Engineer: The target is an S9 family peptidase from an Acidobacteriota bacterium, possibly just one domain of it, and the binder is a 79-residue minibinder.

Target sequence: MLARAPGAKHELLQLPTGAGESRTISTGDVLAQYAYFLPDSRHILEVGSESKHGLRLWIQDSDGGKPQPISPEGAMVRRRQCISPDGKQIAARDPEGKISVYPVAGGKPIAVPHTEVGEEPVQWTADGKSVLVGKREVPARVYVLNIASGDRKLMQTFMPADPTGLFGNSSPTFSSELKSYVYSYQRITSDLYIVDGLK

Starting binder: SQERIEELYKEGLRKAKEKHPEEADLLGEDNLHLEVPGNTILIPVAGIDESDPKADEKYAFKAKVIEEFIKLLEEARKQ

Modelled complex:
């Protein structure tokens, strides 16, 4: 039985997909709502709270470290693709409802210029210089947002039948069509293909 | 694949609801979160808003869902 008295909820469960052993990872005083391995497969980004406090972002060494906060209360990440390709930056919705970049090492966040309240970070571009953003609405417009300049370029407009769960993790079955399109966009731009609205 | 693992987790939820009908309304599919990086599955055991007045009940039921999921995962591994 995995579940125990209240102390067990301060854990992450790590299971193998095939052969191997399961283990638990203590999150100390943090109740993790979401958890994502960084690209190094050792550090974990957690969205969680301490007792009587709001959610914030934490980084934990899965081999026995306690989680360390890297954001104020109110920051939120809903997708692992909001971890930069090099694993050093987290694009997150900040406490004011805009988008900020939080260093994994801690320290001062970077408020991304020209973000709008209600925008969700979707995914970093492969070069780590931009983040795709969009709102849960119909039509759903996705922009490529340069982190340093705040420059915005419309990538694509989608007409989802139901915007609930779009760009987030409220359903683990987040539309596979959107995931496939974002992946295809990166290949198109790499092949010097000219598509109006995607450059 | 993550989609296959996620479907087993949802089936675990369905089986737990069948075995515990009085608790069936505590969690839905939208309350399930896991990540499958490579050959590893990572599940935050709580995954529940602690301020929810039913948080302890939801946590306890989630443990039953995870138990069913592990059984399904082991069955799938044997195939």
């Amino acid at each position: 039985m995995l579940a125990r008295a209240p102390g067990a909820k301060h854990e992450l469960l790590q299971l193998p997909t095939g052969a191997g052993e399961s283990r638990t990872i203590s999150t100390g005083d943090v109740l993790a709502q979401y958890a994502y391995f960084l690209p190094d497969s050792r550090h974990i980004l957690e969205v969680g709270s301490e007792s009587k406090h709001g959610l914030r972002l934490w980084i934990q060494d899965s081999d026995g470290g306690k989680p360390q906060p890297i954001s104020p209360e109110g920051a939120m990440v809903r997708r692992r693709q909001c971890i930069s390709p090099d694993g050093k930056q987290i694009a997150a919705r900040d406490p004011e409802g805009k988008i900020s970049v939080y260093p994994v090492a801690g320290g001062k966040p970077i408020a991304v210029p020209h973000t709008e309240v209600g925008e969700e970070p979707v995914q970093w571009t492969a070069d780590g210089k931009s983040v795709l953003v969009g709102k849960r609405e119909v039509p759903a417009r996705v922009y490529v947002l340069n982190i340093a300049s705040g420059d915005r370029k419309l990538m694509q407009t989608f007409m989802p039948a139901d915007p609930t769960g779009l760009f987030g993790n409220s359903s683990p079955t987040f539309s596979s069509e959107l995931k496939s399109y974002v992946y295809s966009y990166q290949r198109i731009t790499s092949d010097l293909y000219i598509v109006d609205g995607l450059k | 694949s993550q989609e296959r693992i996620e479907e087993l987790y949802k089936e675990g939820l369905r089986k737990a609801k069948e075995k515990h009908p009085e608790e069936a309304d505590l969690l839905g599919e939208d309350n399930l979160h896991l990540e499958v990086p490579g050959n590893t599955i990572l599940i935050p055991v709580a995954g529940i808003d602690e301020s929810d007045p039913k948080a302890d009940e939801k946590y306890a039921f989630k443990a039953k869902v995870i138990e069913e999921f592990i059984k399904l995962l082991e069955e799938a591994r044997k195939q």

Where does the binder sit?

Analyst: Its strand, around Ile41 to Pro44, pairs with the target's Glu11 to Leu15 strand. Nearby binder side chains reach the target's Leu31 to Phe37 stretch, Lys9 and Arg80. All structures and outcomes here are computed, with no experiment behind them.

Engineer: What does p.Asn39Asp do in the loop before the binder's strand?

Analyst: Predicted binding is about unchanged. Asn and Asp make the same backbone-mediated hydrogen bonds with the target's Thr17, which may be why the added charge matters little.

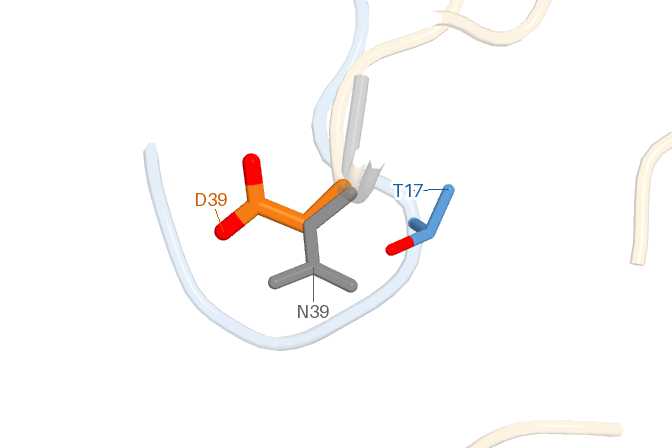
The substitution p.Asn39Asp beside target Thr17, with the old side chain gray, the new one orange and target residues blue. Throughout, dashed lines are the polar contacts of just the one model drawn; the text counts only contacts that most of the models share.

Engineer: And p.Pro44Ser + p.Glu50Arg?

Analyst: The modelled interaction gets much weaker, and the binder's placement becomes uncertain. Its Pro44 originally rests on the target's Ala32, Gln33 and Tyr34, while Glu50 forms a salt bridge with target Lys9. Serine offers less nonpolar surface and arginine could repel that lysine, but the effects cannot be separated.

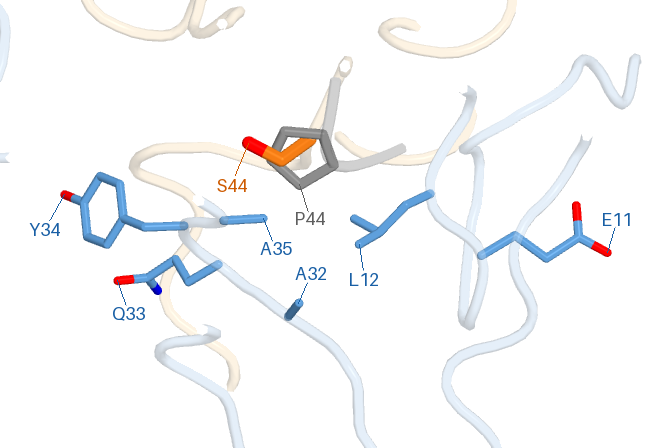
The substitution p.Pro44Ser with target Ala32, Gln33 and Tyr34.

Engineer: How does p.Glu35Met + p.Ala63Met fare?

Analyst: It scores far below the starting design, with no reliable binding arrangement. Methionine cannot reproduce the salt bridge from the binder's loop residue Glu35 to target Arg80. Ala63, in the binder's second helix, has no consistent target contact, but enlarging it might disturb the fold, so either substitution could be responsible.

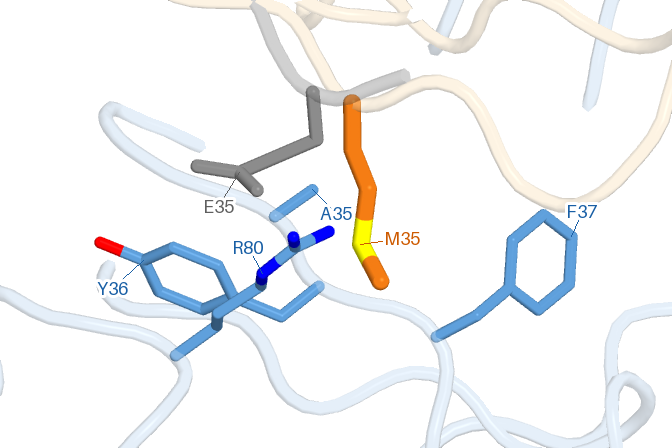
The substitution p.Glu35Met with target Tyr36, Phe37 and Arg80.

Engineer: What about p.Ile41Tyr, on the strand?

Analyst: It is predicted to weaken binding greatly. The binder's Ile41 pairs its backbone with target Leu15 and lays its side chain against Leu15 and Thr17. Tyrosine leaves no dependable model of the complex, perhaps because a long, flat ring fits poorly where a compact, branched group sits.

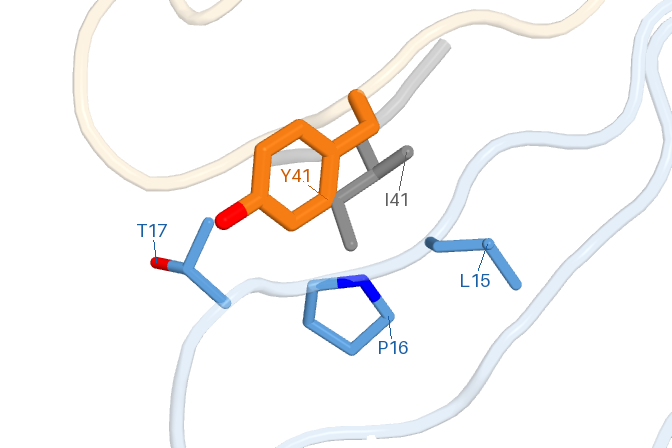
The substitution p.Ile41Tyr with target Leu15, Pro16 and Thr17.

Engineer: What happens with p.Leu42Asp + p.Ala46Leu?

Analyst: The pair is predicted to destabilize the complex severely, leaving its geometry unresolved. The binder's Leu42 lies against the target's Leu12, Ala35, Tyr36 and Phe37, a largely nonpolar patch where burying a charge should be costly. Binder Ala46 sits by target Lys9 and Leu31, and its enlargement may also contribute.

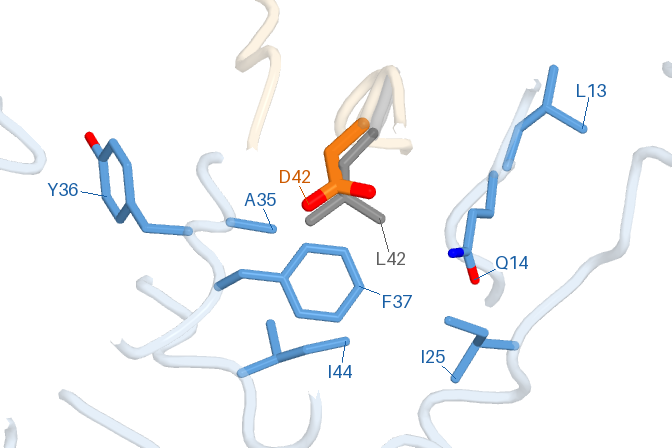
The substitution p.Leu42Asp, overlaid on the earlier design's pose, with target Ala35, Tyr36, Phe37 and Ile44.

Engineer: And p.Thr40Gly + p.Gly47Ala?

Analyst: The modelled interaction gets weaker, and the docking is doubtful. The binder's Thr40 originally touches target Gln14, and its Gly47 makes a backbone hydrogen bond with target Ala32. Glycine could loosen the strand, while alanine could restrict the loop, though neither is isolated here.

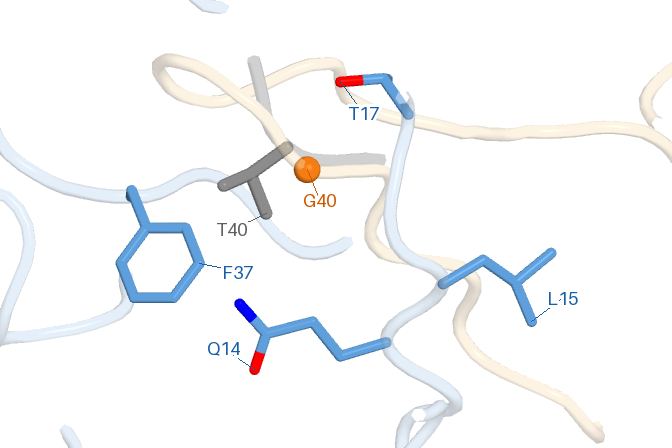
The substitution p.Thr40Gly with target Gln14, Leu15, Thr17 and Phe37.

Engineer: What does p.Val45Leu do just past the strand?

Analyst: It is predicted to strengthen binding greatly, and this candidate becomes the best design so far. Like valine, leucine touches target Glu11 and pairs with its backbone, but it also reaches target Ala8 and Leu13, plausibly filling spare room. Binder Arg77 gains a hydrogen bond to the target's Pro16 backbone, although binder Pro44 and Gly47 lose contact with target Ala32.

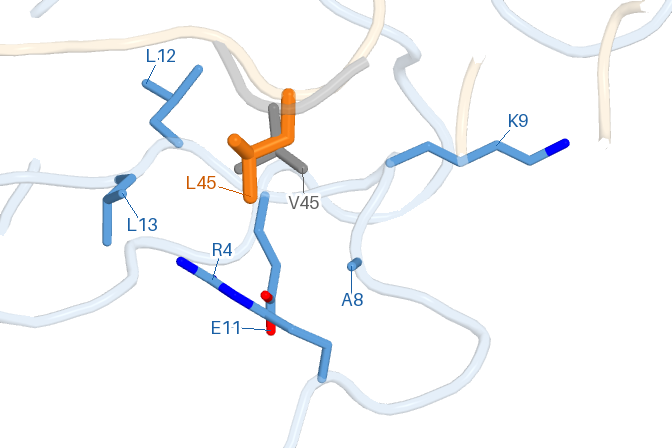
The substitution p.Val45Leu with target Ala8, Glu11 and Leu13.

Engineer: With that carried forward, what about p.Thr40Ile?

Analyst: This candidate scores above its parent and takes over as the best design so far. In the parent, the binder's Thr40 only grazes the target, whereas isoleucine settles against target Gln14. It keeps the branched shape that suits strands while adding nonpolar surface, a likely advantage. Binder Pro44 also regains target Ala32.

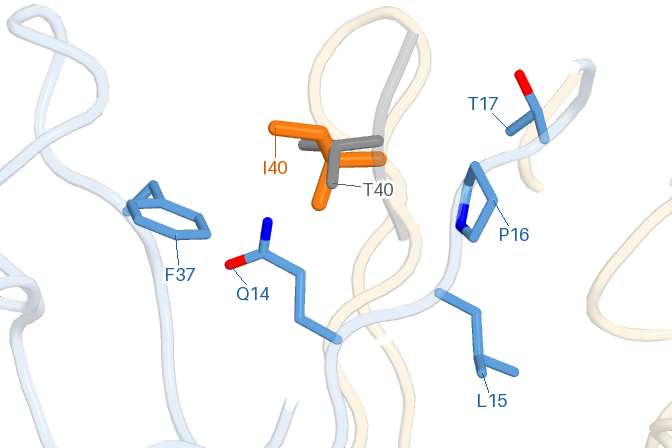
The substitution p.Thr40Ile with target Gln14, Thr17 and Phe37.

Engineer: How does p.Glu35Lys compare with that design?

Analyst: The modelled interaction gets far weaker, with no trustworthy placement. The binder's Glu35 leans on target Tyr36 and pairs with Arg80. Lysine removes that salt bridge and brings a like charge, so together with the methionine candidate it suggests this position needs an acid.

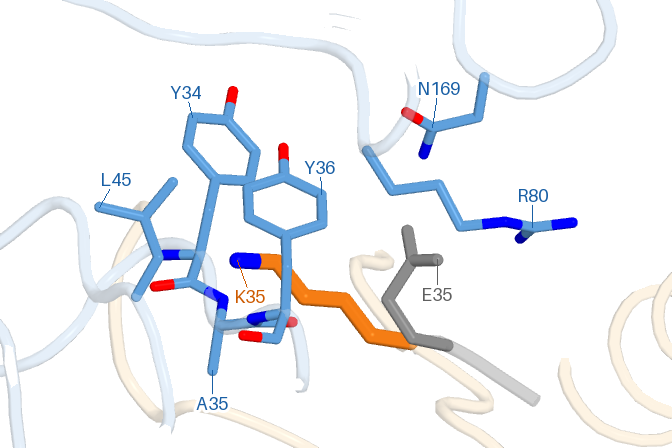
The substitution p.Glu35Lys, overlaid on the earlier design's pose, with target Tyr36 and Arg80.

Engineer: And p.Ile41Ala?

Analyst: It is predicted to weaken binding sharply. Alanine keeps the backbone hydrogen bond with target Leu15 but loses isoleucine's packing against Leu15 and Thr17, and binder Gln2 loses its hydrogen bond to target Arg80. Backbone pairing alone seems insufficient here.

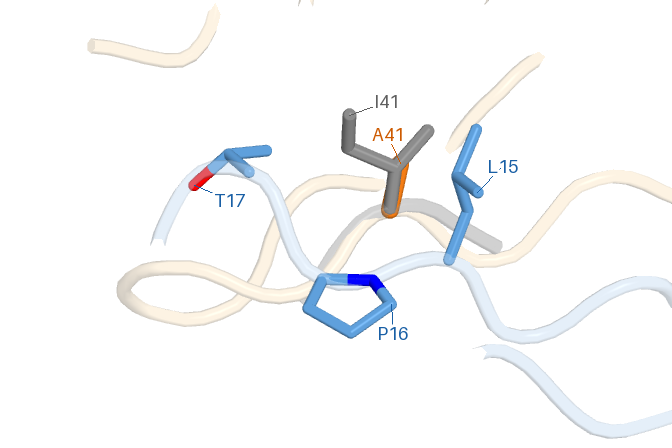
The substitution p.Ile41Ala with target Leu15, Pro16 and Thr17.

Engineer: What about p.Glu6Arg, in the binder's first helix?

Analyst: It scores about level with the best design so far and is not kept. Both side chains merely brush target Asn169, so the charge reversal probably has little to act on.

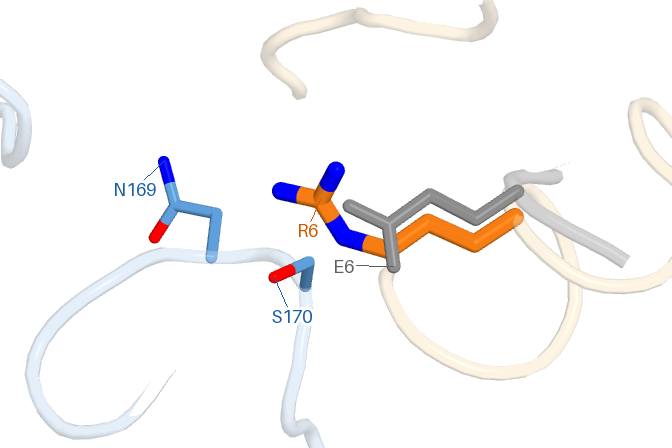
The substitution p.Glu6Arg with target Asn169 and Ser170.

Engineer: What does p.Ile41Glu do?

Analyst: The predicted complex is heavily destabilized, and its arrangement is unclear. Glutamate puts a charge where isoleucine meets the target's Leu15 and Thr17. It would likely give up water there without finding a compensating partner.

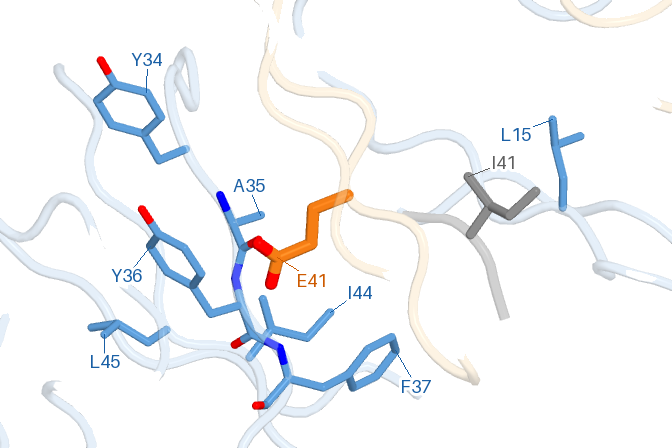
The substitution p.Ile41Glu, overlaid on the earlier design's pose, with target Leu15, Tyr36 and Phe37.

Engineer: How does p.Pro37Lys fare in the binder's loop?

Analyst: The modelled interaction holds roughly steady, so proline stays. Lysine preserves the contact with target Phe37 and adds Ser41, but approaches the positive Arg80. Binder His33 and Glu35 gain hydrogen bonds to the target backbone, while binder Leu42 and Ile43 lose some packing. These gains and losses may cancel.

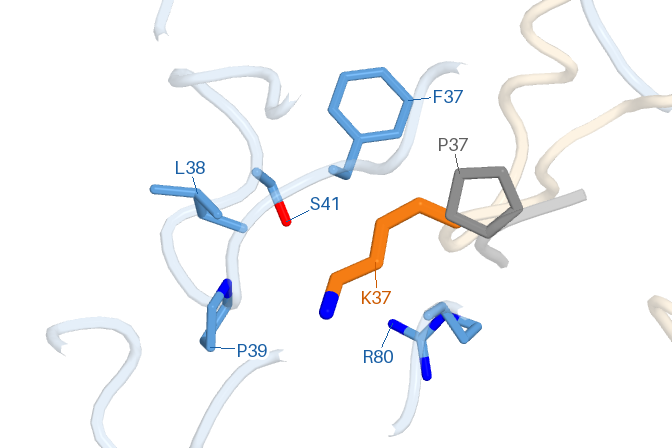
The substitution p.Pro37Lys with target Phe37, Ser41 and Arg80.

Engineer: And p.His33Phe + p.Glu35Asp, in the same loop?

Analyst: Together they are predicted to strengthen binding, giving a new best design so far. Phenylalanine retains histidine's contacts with target Tyr34 and Tyr36, adds Ala35, and trades a hydrogen bond to Asn169 for packing. Aspartate keeps the Tyr36 contact and Arg80 salt bridge, and adds a hydrogen bond to the target's Phe37 backbone. Binder Ile40 and Leu42 also gain packing. A nonpolar ring and a shorter acid both look suitable, but neither can take the credit alone.

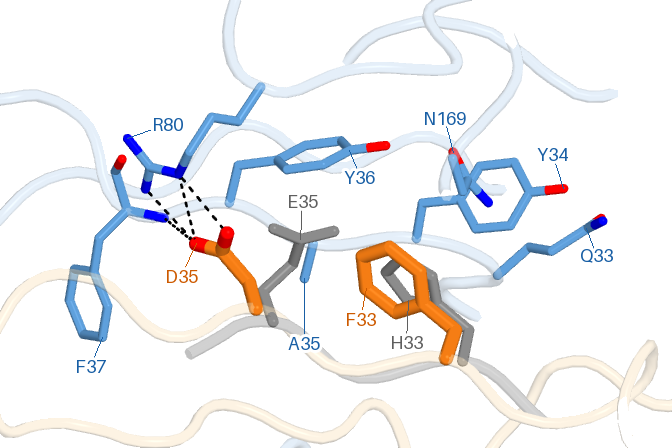
The substitutions p.His33Phe + p.Glu35Asp with target Tyr34, Ala35, Tyr36, Phe37, Arg80 and Asn169.

Engineer: On that background, what about p.Ile41Asp?

Analyst: It scores far below the best design so far, without a credible docked structure. Aspartate is short, charged and a poor strand former, an unlikely substitute for isoleucine against target Leu15 and Thr17. With tyrosine, alanine and glutamate, it points to a need for both nonpolar character and the proper size.

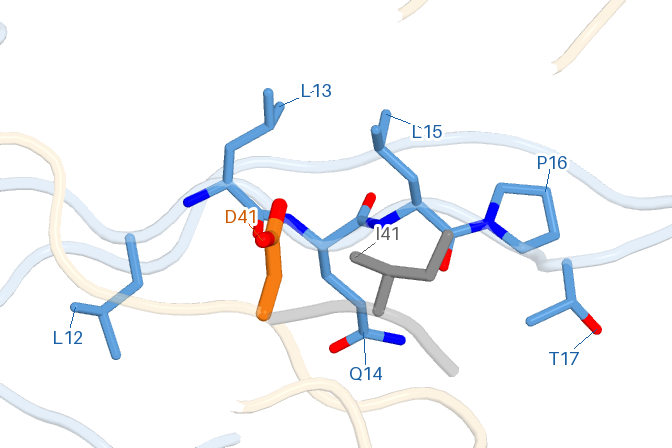
The substitution p.Ile41Asp, overlaid on the earlier design's pose, with target Leu15, Pro16 and Thr17.

Engineer: What does p.Ala46Leu do by itself?

Analyst: The modelled interaction gets much weaker. Leucine still touches target Lys9 and Leu31, but the binder's Ile43, Leu45 and Glu50 lose packing on target Leu13, Ala8 and Lys9, respectively. A new salt bridge from binder Asp56 to that lysine does not compensate. The extra bulk probably displaces its neighbors, so the earlier paired result cannot be blamed solely on p.Leu42Asp.

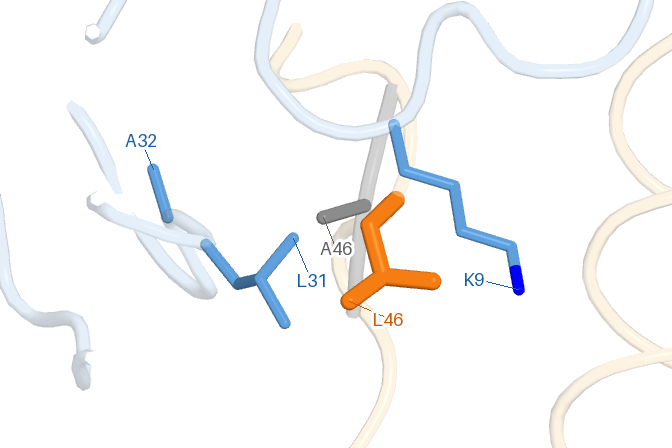
The substitution p.Ala46Leu with target Lys9, Leu31 and Ala32.

Engineer: And p.Glu67Lys, in the binder's second helix?

Analyst: Predicted binding hardly moves, and the substitution is set aside. Neither residue makes lasting contact with the target, which probably explains the indifference to charge.

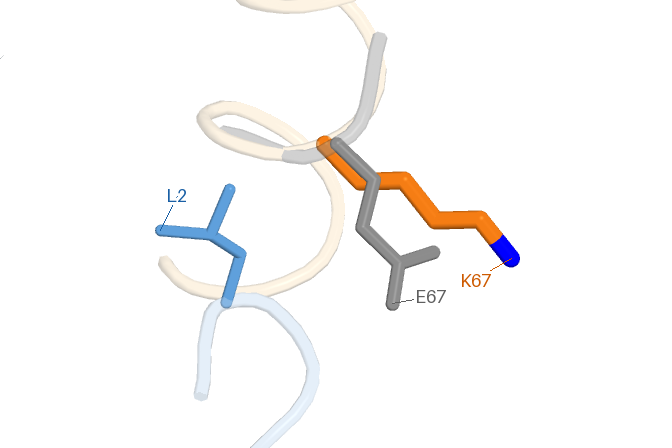
The substitution p.Glu67Lys with target Leu2.

Engineer: What happens with p.Ile43Val, on the strand?

Analyst: It scores about the same, and isoleucine stays. Valine keeps the backbone pairing with target Leu13 but loses the side-chain contact, while binder Pro44 swaps target Ala32 for Leu12. This position seems to tolerate a modest trim.

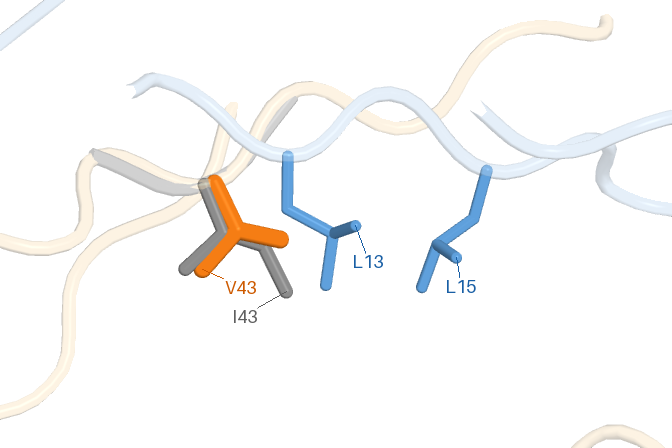
The substitution p.Ile43Val with target Leu13 and Leu15.

Engineer: Which design comes out best overall?

Analyst: The one carrying p.His33Phe + p.Glu35Asp + p.Thr40Ile + p.Val45Leu. It scores far above the start, and its interface is predicted with confidence.

Final sequence: SQERIEELYKEGLRKAKEKHPEEADLLGEDNLFLDVPGNIILIPLAGIDESDPKADEKYAFKAKVIEEFIKLLEEARKQ

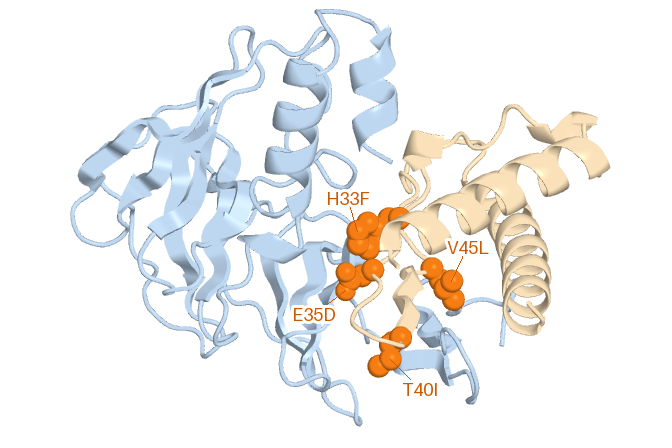
The whole final complex, with the target pale blue, the binder pale orange and side chains that differ from the start as orange spheres.

Engineer: So what does this target want from a binder?

Analyst: The predictions favor a strand paired along the target's Glu11 to Leu15, carrying well-fitted nonpolar side chains. On the binder, that means isoleucine at 40 against target Gln14, isoleucine at 41 against Leu15 and Thr17, isoleucine or valine at 43, and leucine at 45 reaching Ala8 and Leu13. Binder position 46 is best kept small, and 35 acidic to meet target Arg80. Phe33 with Asp35 is favored as a pair along the target's Tyr34 to Phe37.

The binder's Leu42 on the nonpolar patch, Pro44 by target Tyr34 and Glu50 by target Lys9 look worth keeping, though that rests on their contacts and on paired substitutions. The predictions argue against an acid, a bulky ring or a much smaller side chain at binder position 41, lysine at 35 and leucine at 46, and they show little to gain from reversing charges at the edge of the interface or beyond it.